The starting design was an 85-residue minibinder of two helices, modelled against a Nudix hydrolase from Lactobacillales. These effects have not been tested at the bench: structures and outcomes alike are computed predictions.

Target sequence: MALRLIQSLGGEPQEIIDDLFSHETGYQTPKVDVRAWIIQDNKVLLVQDHKTHKWSLPGGYADVGYSPKENIRKEVYEETGLHVDVQQLKAIFDTNLRKDIPQAFQYYKFVFACEILSGSFTESLETSQMDYFSLDNLPVLSKKRTTKEQLIQLRQQEGLSKFE

Starting design: GEALIRALERERARRSNRYIAQIQALDRRFDEVEIQFARAGGEEAARLDEEMDDIHESIYLLKSERRNMIYMINQLIEMTKQAMQ

In silico complex, binder last:
């Protein structure tokens, strides 16, 4: 659609824009969230949200225009100041399986095992702290972003990627 | 041509401003709920905490949608420029 409209440069600009955006509300797909799994001394790296003060794996919604690896590198850097190497896809979680946390949209949460290459924590507009936690002594989690059950599954996962 | 590029730039700005207005409205609502939460206890505090989480997640979704819209229109501008060569 868009390419054909652009290639026909003789059409009226506003008509072309109206036609392109009139179809924007069509087919819906699950949204994509990317998360980093970073372990040090059997503790998981979490980041604290500046507004809610709750903790989650570093990450967020995947932005268009970036590969999955680029998205997670960007999110981790923006939230923590850390540069990471993306090792493997560790898991995909499906939010429709979270019956106790209702959400308007279905998300696939892609969790990547990452290794820190360099950098040090820098507070951001969105992140106030980062720290490593044992799964036996977790802080208050942002449950829509990261659940204890997901962290336990990620710690126990061996070999091939887990997906729901 | 150039007229389509200018129209796309105007549309990008118009849509971006709508997202910003929606985000600002939700930010204000978050702050209002936060004041109520500071006074609450028990079940009411738990309910307000959940409402703050919902608002915060809605803001993050709108911010992501705004960035995706900007990317799409920027791609259309580039395709238009390339088609003019």
């Amino acid at each position: 659609m868009a390419l054909r409209l652009i290639q026909s440069l003789g059409g009226e600009p506003q008509e072309i824009i109206d036609d392109l955006f009139s179809h924007e509300t069509g087919y819906q797909t699950p949204k994509v969230d990317v998360r980093a799994w970073i372990i040090q001394d059997n503790k998981v790296l979490l980041v604290q949200d500046h507004k809610t003060h709750k903790w989650s794996l570093p990450g967020g919604y995947a932005d268009v225009g970036y590969s999955p690896k680029e998205n997670i590198r960007k999110e981790v850097y923006e939230e923590t100041g850390l540069h990471v190497d993306v090792q493997q896809l560790k898991a995909i979680f499906d939010t429709n399986l979270r019956k106790d946390i209702p959400q308007a949209f279905q998300y696939y949460k892609f969790v990547f095992a990452c290794e820190i290459l360099s950098g040090s924590f820098t507070e951001s507009l969105e992140t106030s702290q980062m720290d490593y936690f044992s799964l036996d002594n977790l802080p208050v989690l942002s449950k829509k972003r990261t659940t204890k059950e997901q962290l336990i599954q990620l710690r126990q996962q061996e070999g091939l990627s887990k997906f729901e | 041509g150039e007229a389509l590029i200018r129209a796309l730039e105007r549309e990008r700005a118009r849509r971006s401003n709508r997202y910003i207005a929606q985000i600002q409205a939700l930010d204000r609502r978050f702050d209002e709920v936060e004041i109520q939460f500071a006074r609450a206890g028990g079940e009411e505090a738990a309910r307000l905490d959940e409402e703050m989480d919902d608002i915060h997640e809605s803001i993050y979704l709108l911010k992501s949608e705004r960035r995706n819209m900007i990317y799409m229109i920027n791609q259309l501008i580039e395709m238009t420029k390339q088609a003019m060569q």

The binder's first helix began against a hydrophobic patch around target Ile17 and Phe21 and ran on to target Lys51. Its second helix presented acidic side chains to target Lys54, Lys144 and Arg145, then crossed target Tyr61 and Val64. Each trial altered the template, meaning the best design so far.

## Trial 1: Positions 3, 15, 34 and 53

The substitutions were p.Ala3Lys, p.Arg15Pro, p.Glu34Asp and p.Asp53Pro. Ala3 had grazed target Pro13, Arg15 had contacted target Phe21 and Glu24, Glu34 had no stable partner, and Asp53 had a salt bridge to target Lys54.

Together they produced far weaker predicted binding, and the template stayed. The variant could not be placed reliably on the target. The prolines were the likely culprits, since each removed a bridging charge and a helical backbone hydrogen bond, but neither was tried alone.

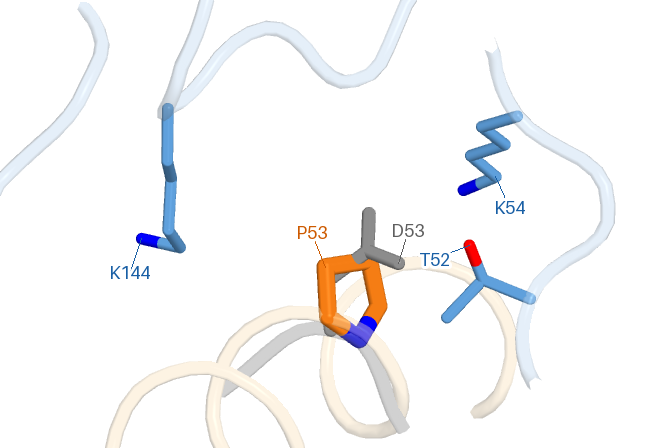
The p.Asp53Pro substitution overlaid on the template's pose near target Thr52, Lys54 and Lys144, with the old side chain gray, the new one orange and target residues blue. Dashes in these pictures mark polar contacts in a single prediction; the description keeps to bonds found in a majority of the models.

## Trial 2: Positions 3, 56, 60 and 61

This variant combined p.Ala3Glu, p.His56Ala, p.Tyr60Arg and p.Leu61Gln. Ala3 lay at the interface's edge, while His56 had hydrogen-bonded to target Asp49 and Arg145. Tyr60 had rested on target Tyr61 and Arg145, and Leu61 on target Lys31, Tyr61 and Phe105.

The computed verdict was a severely impaired binder, which was discarded. No trustworthy binding orientation emerged. Removing hydrogen bonds and hydrophobic packing together probably undermined the middle of the interface.

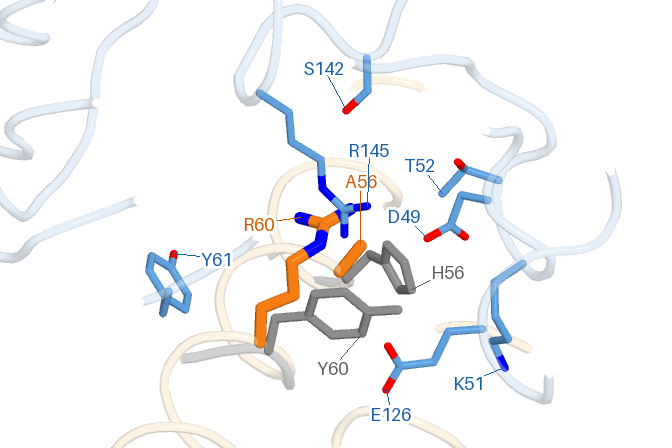
The p.Tyr60Arg and p.His56Ala substitutions overlaid on the template's pose near target Asp49, Tyr61 and Arg145.

## Trial 3: Positions 56 and 60

Here p.His56Arg accompanied p.Tyr60Lys. Besides its hydrogen bonds, His56 had touched target Lys51 and Thr52; Tyr60 had lain against target Tyr61 and Arg145.

The pair improved predicted affinity and became the template. Arg56 formed salt bridges with target Asp49 and Glu126, and binder Lys63 also reached Glu126. Lys60 kept contact with target Arg145 but left Tyr61. The new bridges apparently outweighed having both new positive charges near Arg145, though the individual contributions were not separated.

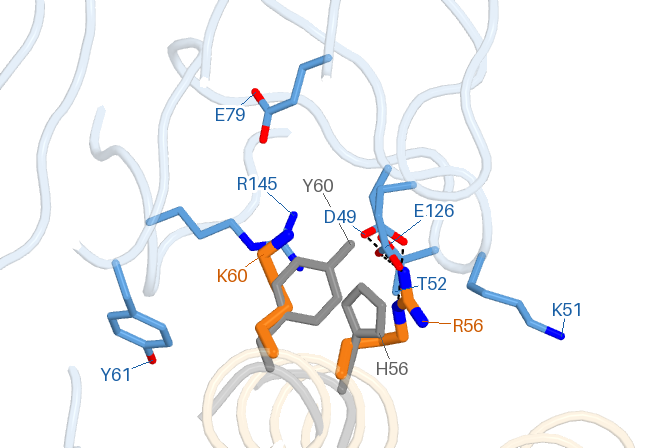
The p.His56Arg and p.Tyr60Lys substitutions among target Asp49, Glu126 and Arg145.

## Trial 4: Positions 54, 63, 67 and 71

The set comprised p.Asp54Pro, p.Lys63Gln, p.Arg67Lys and p.Tyr71Phe. Asp54, Lys63 and Arg67 had bridged to target Lys144, Glu126 and Asp63 respectively, and Tyr71 had covered target Val64 and Gly65.

The variant showed much poorer predicted binding and was dropped. Lys67 and Phe71 kept their partners, but Pro54 and Gln63 only brushed theirs. Binder Glu50 also lost its bridge to Lys144, and binder Asn68 its hydrogen bond to Val64. A proline distorting the helix could explain losses so widely spread.

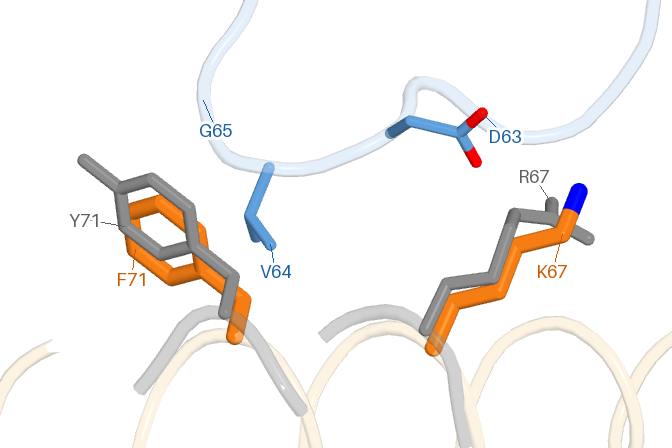
The p.Tyr71Phe and p.Arg67Lys substitutions beside target Asp63, Val64 and Gly65.

## Trial 5: Position 4

The p.Leu4Tyr substitution enlarged a first-helix residue that had touched target Ile6, Pro13 and Ile16.

It left predicted binding essentially unaltered and was not retained. Tyr4 exchanged target Ile6 for Gln7. Binder Glu11 gained a hydrogen bond to target Gln14 but approached the similarly charged target Asp18, so gains and costs may have cancelled.

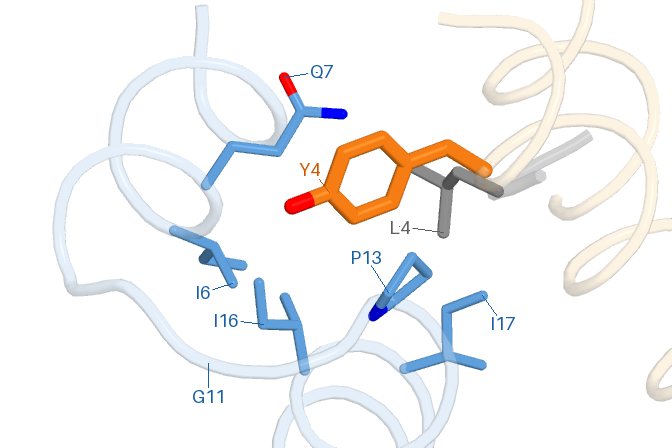
The p.Leu4Tyr substitution near target Ile6, Gln7, Pro13 and Ile16.

## Trial 6: Positions 31 and 68

This trial paired p.Asp31Asn with p.Asn68Tyr. Asp31 had bridged to target Lys51, and Asn68 had hydrogen-bonded to the backbone of target Val64.

The model's verdict was an impaired binder, so the template stood. Neutral Asn31 hardly reached Lys51, while Tyr68 leaned on Val64 without the hydrogen bond. Either lost polar interaction could have accounted for the decline.

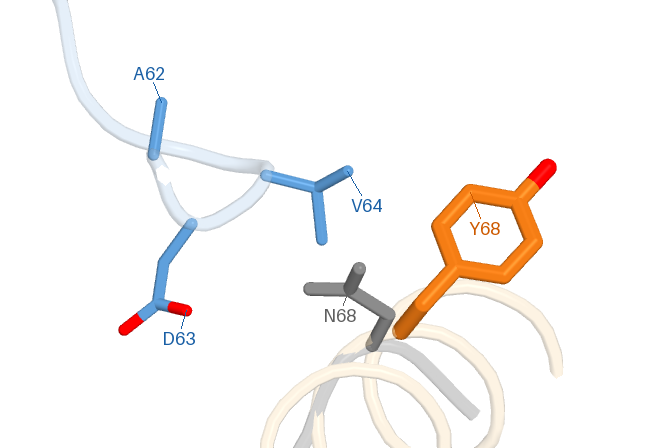
The p.Asn68Tyr substitution beside target Ala62, Asp63 and Val64.

## Trial 7: Position 30

The p.Phe30Trp substitution enlarged a first-helix ring that had rested on target Lys51 and Thr52.

Predicted affinity was roughly conserved, and Phe30 stayed. Trp30 touched the same residues, while binder Asp31 lost its bridge to Lys51. The larger ring seemed to offer nothing extra.

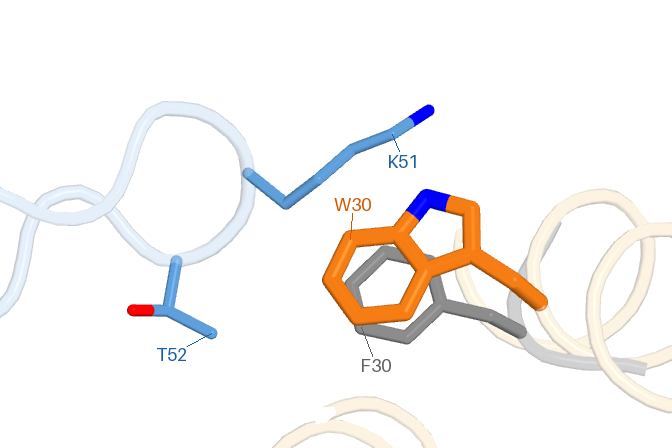
The p.Phe30Trp substitution against target Lys51 and Thr52.

## Trial 8: Position 61

The p.Leu61Trp substitution changed a second-helix residue nestled against target Lys31, Tyr61 and Phe105.

The variant showed better predicted binding and became the template. Trp61 kept all those partners, and binder Ser64 gained a hydrogen bond to target Lys31. The broad indole probably covered the aromatic rings and the lysine's hydrocarbon stem more fully than leucine had.

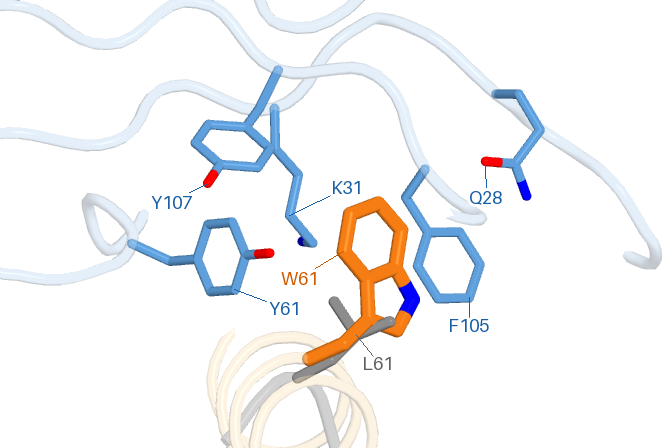
The p.Leu61Trp substitution among target Lys31, Tyr61 and Phe105.

## Trial 9: Position 8

The p.Leu8Tyr substitution replaced a first-helix leucine that had touched target Ile17.

It produced little change in predicted binding, and the template was kept. Tyr8 also rested on Ile17, suggesting that the ring found no further useful surface.

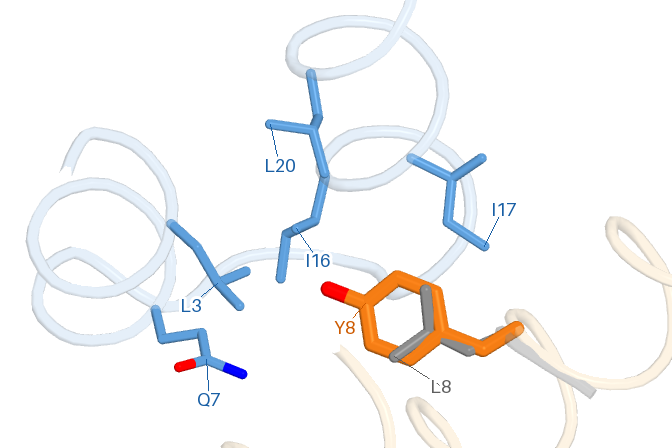
The p.Leu8Tyr substitution near target Ile16, Ile17 and Leu20.

## Trial 10: Positions 50 and 71

Here p.Glu50Asp joined p.Tyr71Phe. Glu50 had bridged to target Lys144, and Tyr71 had lain over target Val64 and Gly65.

The computed verdict was an equivalent binder, which was not adopted. Both contacts survived, so the shorter acid still reached its lysine and the tyrosine hydroxyl appeared dispensable.

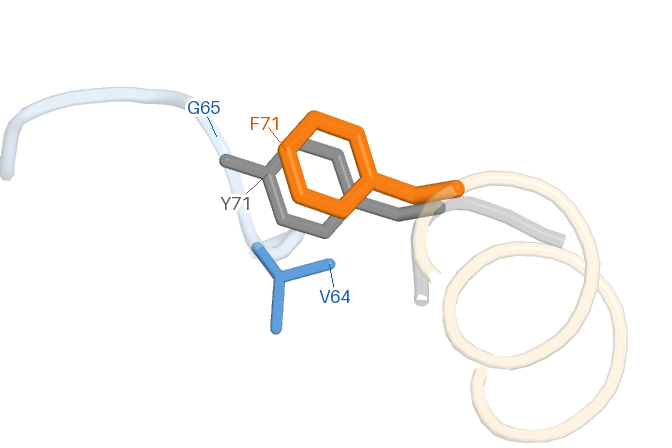
The p.Tyr71Phe substitution over target Val64 and Gly65.

## Trial 11: Positions 11 and 73

The substitutions were p.Glu11Gln and p.Ile73Val. Glu11 had touched target Ile17 and Phe21, and Ile73 had also met Phe21.

Predicted affinity was about the same, and the template remained. Both replacements kept those contacts, which apparently needed neither the charge nor isoleucine's extra carbon.

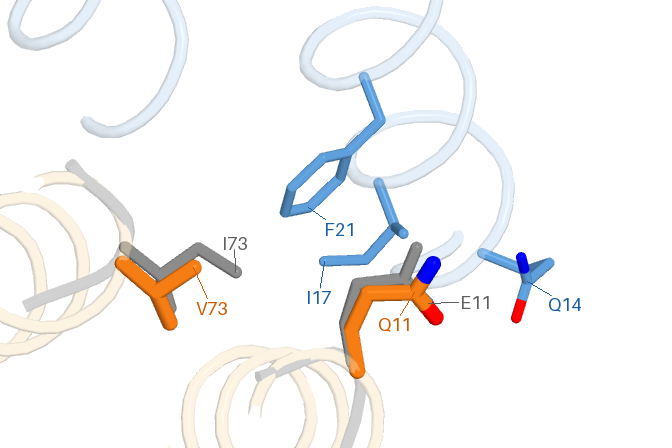
The p.Glu11Gln and p.Ile73Val substitutions near target Gln14, Ile17 and Phe21.

## Trial 12: Positions 8, 11, 50 and 73

This variant combined p.Leu8Tyr, p.Glu11Asp, p.Glu50Asp and p.Ile73Trp. Leu8, Glu11 and Ile73 had shared the patch at target Ile17 and Phe21, while Glu50 had paired with target Lys144.

It showed better predicted binding, and all four substitutions entered the template. Asp50 kept the bridge, but Tyr8 and Asp11 only skimmed the target and Trp73 made no lasting contact. Binder Leu4 and Arg15 also lost packing. The contacts did not explain the gain, and no single substitution could be credited.

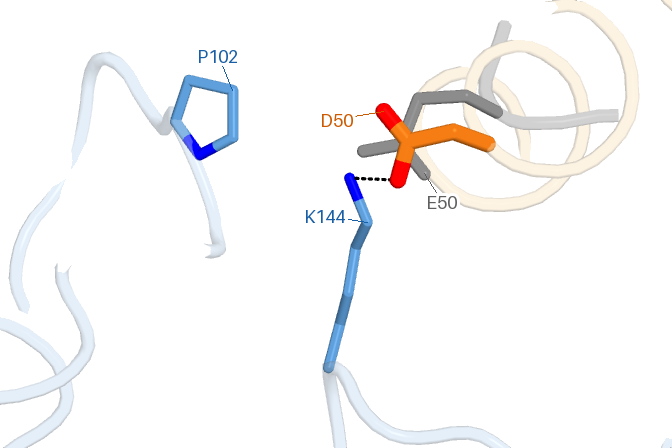
The p.Glu50Asp substitution near target Pro102 and Lys144.

## Trial 13: Position 57

The p.Glu57Arg substitution reversed a charge that had lain against target Lys144 and bridged to target Arg145.

It produced weaker predicted binding and was rejected. Arg57 still touched Arg145, but without the bridge, and new bridges from binder Lys60 to target Asp49 and Glu126 did not compensate. This basic patch seemed to need an acid.

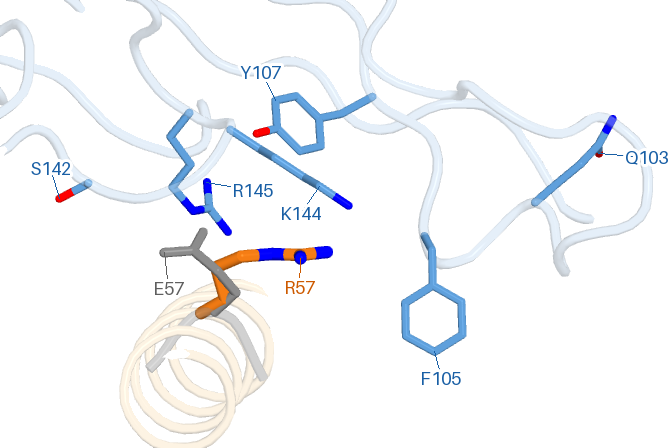
The p.Glu57Arg substitution near target Phe105, Lys144 and Arg145.

## Trial 14: Position 71

The p.Tyr71Met substitution replaced the ring over target Val64 and Gly65 with a flexible chain.

The predicted verdict was a comparable binder, and Tyr71 stayed. Met71 only grazed Val64, and binder Arg56 lost its bridge to target Glu126. The ring's packing therefore appeared to contribute modestly at most.

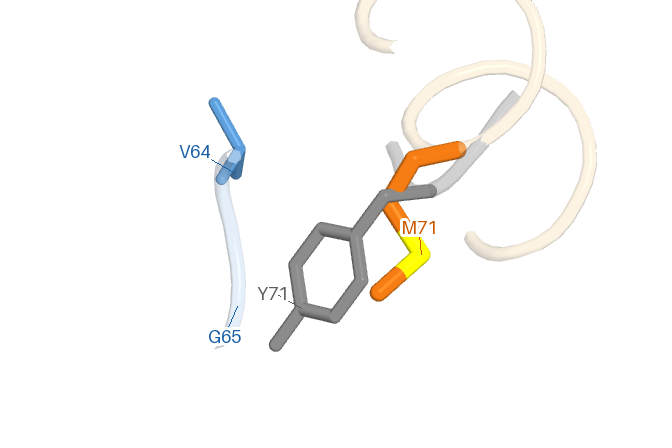
The p.Tyr71Met substitution beside target Val64 and Gly65.

## Trial 15: Positions 11, 50, 56 and 57

The set comprised p.Asp11Asn, p.Asp50Asn, p.Arg56Ser and p.Glu57Phe. Asp11 had brushed target Gln14. Asp50 had bridged to target Lys144, Arg56 to target Asp49 and Glu126, and Glu57 to target Arg145.

Predicted affinity was compromised, and the template held. The binder shifted, and the salt bridges at these positions vanished. Asn11 met target Ile17, and Phe57 met target Phe105, Tyr107 and Lys144, but this packing and new bridges elsewhere apparently could not replace the lost charge pairs.

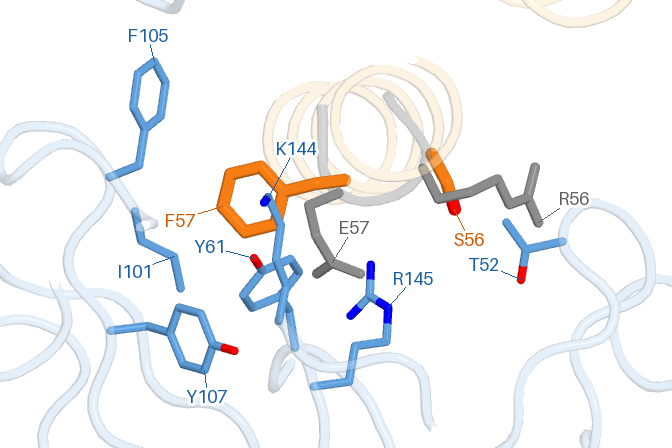
The p.Glu57Phe and p.Arg56Ser substitutions near target Thr52, Phe105, Tyr107, Lys144 and Arg145.

## Trial 16: Positions 50, 56, 60 and 83

The substitutions were p.Asp50Trp, p.Arg56Asp, p.Lys60Trp and p.Ala83Met. Asp50 had paired with target Lys144, and Arg56 with target Asp49 and Glu126. Lys60 had rested on target Arg145, and Ala83 had grazed target Leu3.

The variant showed poorer predicted binding and was set aside. Both tryptophans and Met83 found packing, and Trp60 hydrogen-bonded to target Asp49. Asp56 bridged to Arg145 but sat close to that same Asp49. This repulsion and the lost original bridges plausibly outweighed the added contact.

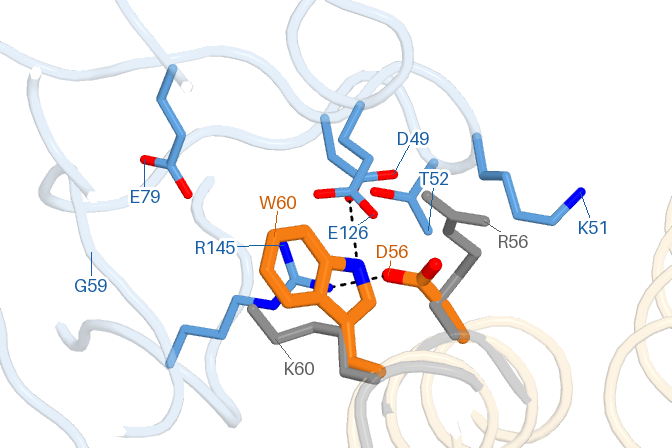
The p.Arg56Asp and p.Lys60Trp substitutions among target Asp49, Glu126 and Arg145.

## Trial 17: Position 63

The p.Lys63Gly substitution removed a second-helix side chain that had bridged to target Glu126.

Predicted binding was nearly unaltered, and Lys63 was kept. Gly63 lost touch with the target, but the binder shifted and its Lys60 took up Glu126, which probably cushioned the loss.

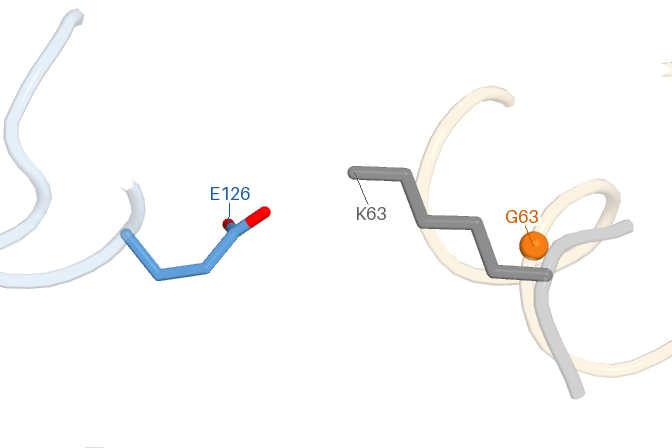
The p.Lys63Gly substitution near target Glu126.

## Trial 18: Position 85

The p.Gln85His substitution altered the binder's last residue, which had no stable target contact.

The modelled verdict was an equivalent binder, and the template stayed. His85 likewise remained unengaged, as might be expected outside the interface.

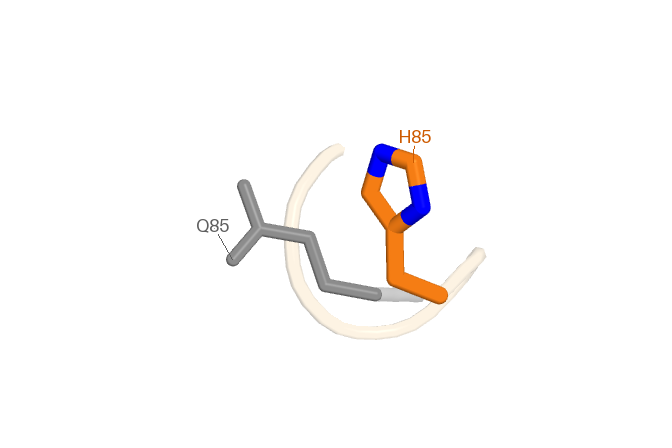
The p.Gln85His substitution, with no target residue near enough to draw.

## The final design and the target's preferences

The best design came from trial 12 and carried p.Leu8Tyr, p.Glu11Asp, p.Glu50Asp, p.His56Arg, p.Tyr60Lys, p.Leu61Trp and p.Ile73Trp. It was predicted to bind far better than the starting design, with a confidently modelled interface.

Final design: GEALIRAYERDRARRSNRYIAQIQALDRRFDEVEIQFARAGGEEAARLDDEMDDIRESIKWLKSERRNMIYMWNQLIEMTKQAMQ

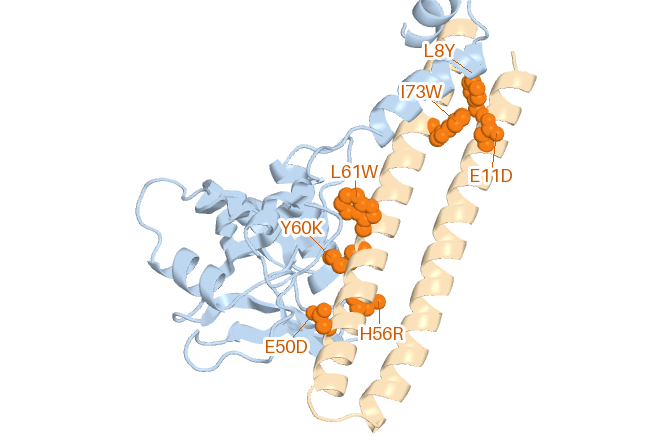
The final complex, with the target pale blue, the binder pale orange and side chains differing from the start shown as orange spheres.

The predictions favored an interface carried mainly by the second helix, with a large aromatic at binder position 61 against target Lys31, Tyr61 and Phe105. Around it they favored matched charges: binder acids at 49 and 53 for target Lys54, at 50 and 54 for target Lys144, and at 57 for target Arg145. Binder Arg56, introduced with Lys60, suited target Asp49 and Glu126. The Asp31 salt bridge and Asn68 hydrogen bond also looked worth keeping, although they were only replaced together.

Binder positions 4, 8, 11, 30, 63, 71, 73 and 85 tolerated the alternatives tried, at least in some settings. The predictions argued against a positive charge at 57 and, from combined substitutions only, against prolines within the helices or trading the central salt bridges for hydrophobic bulk.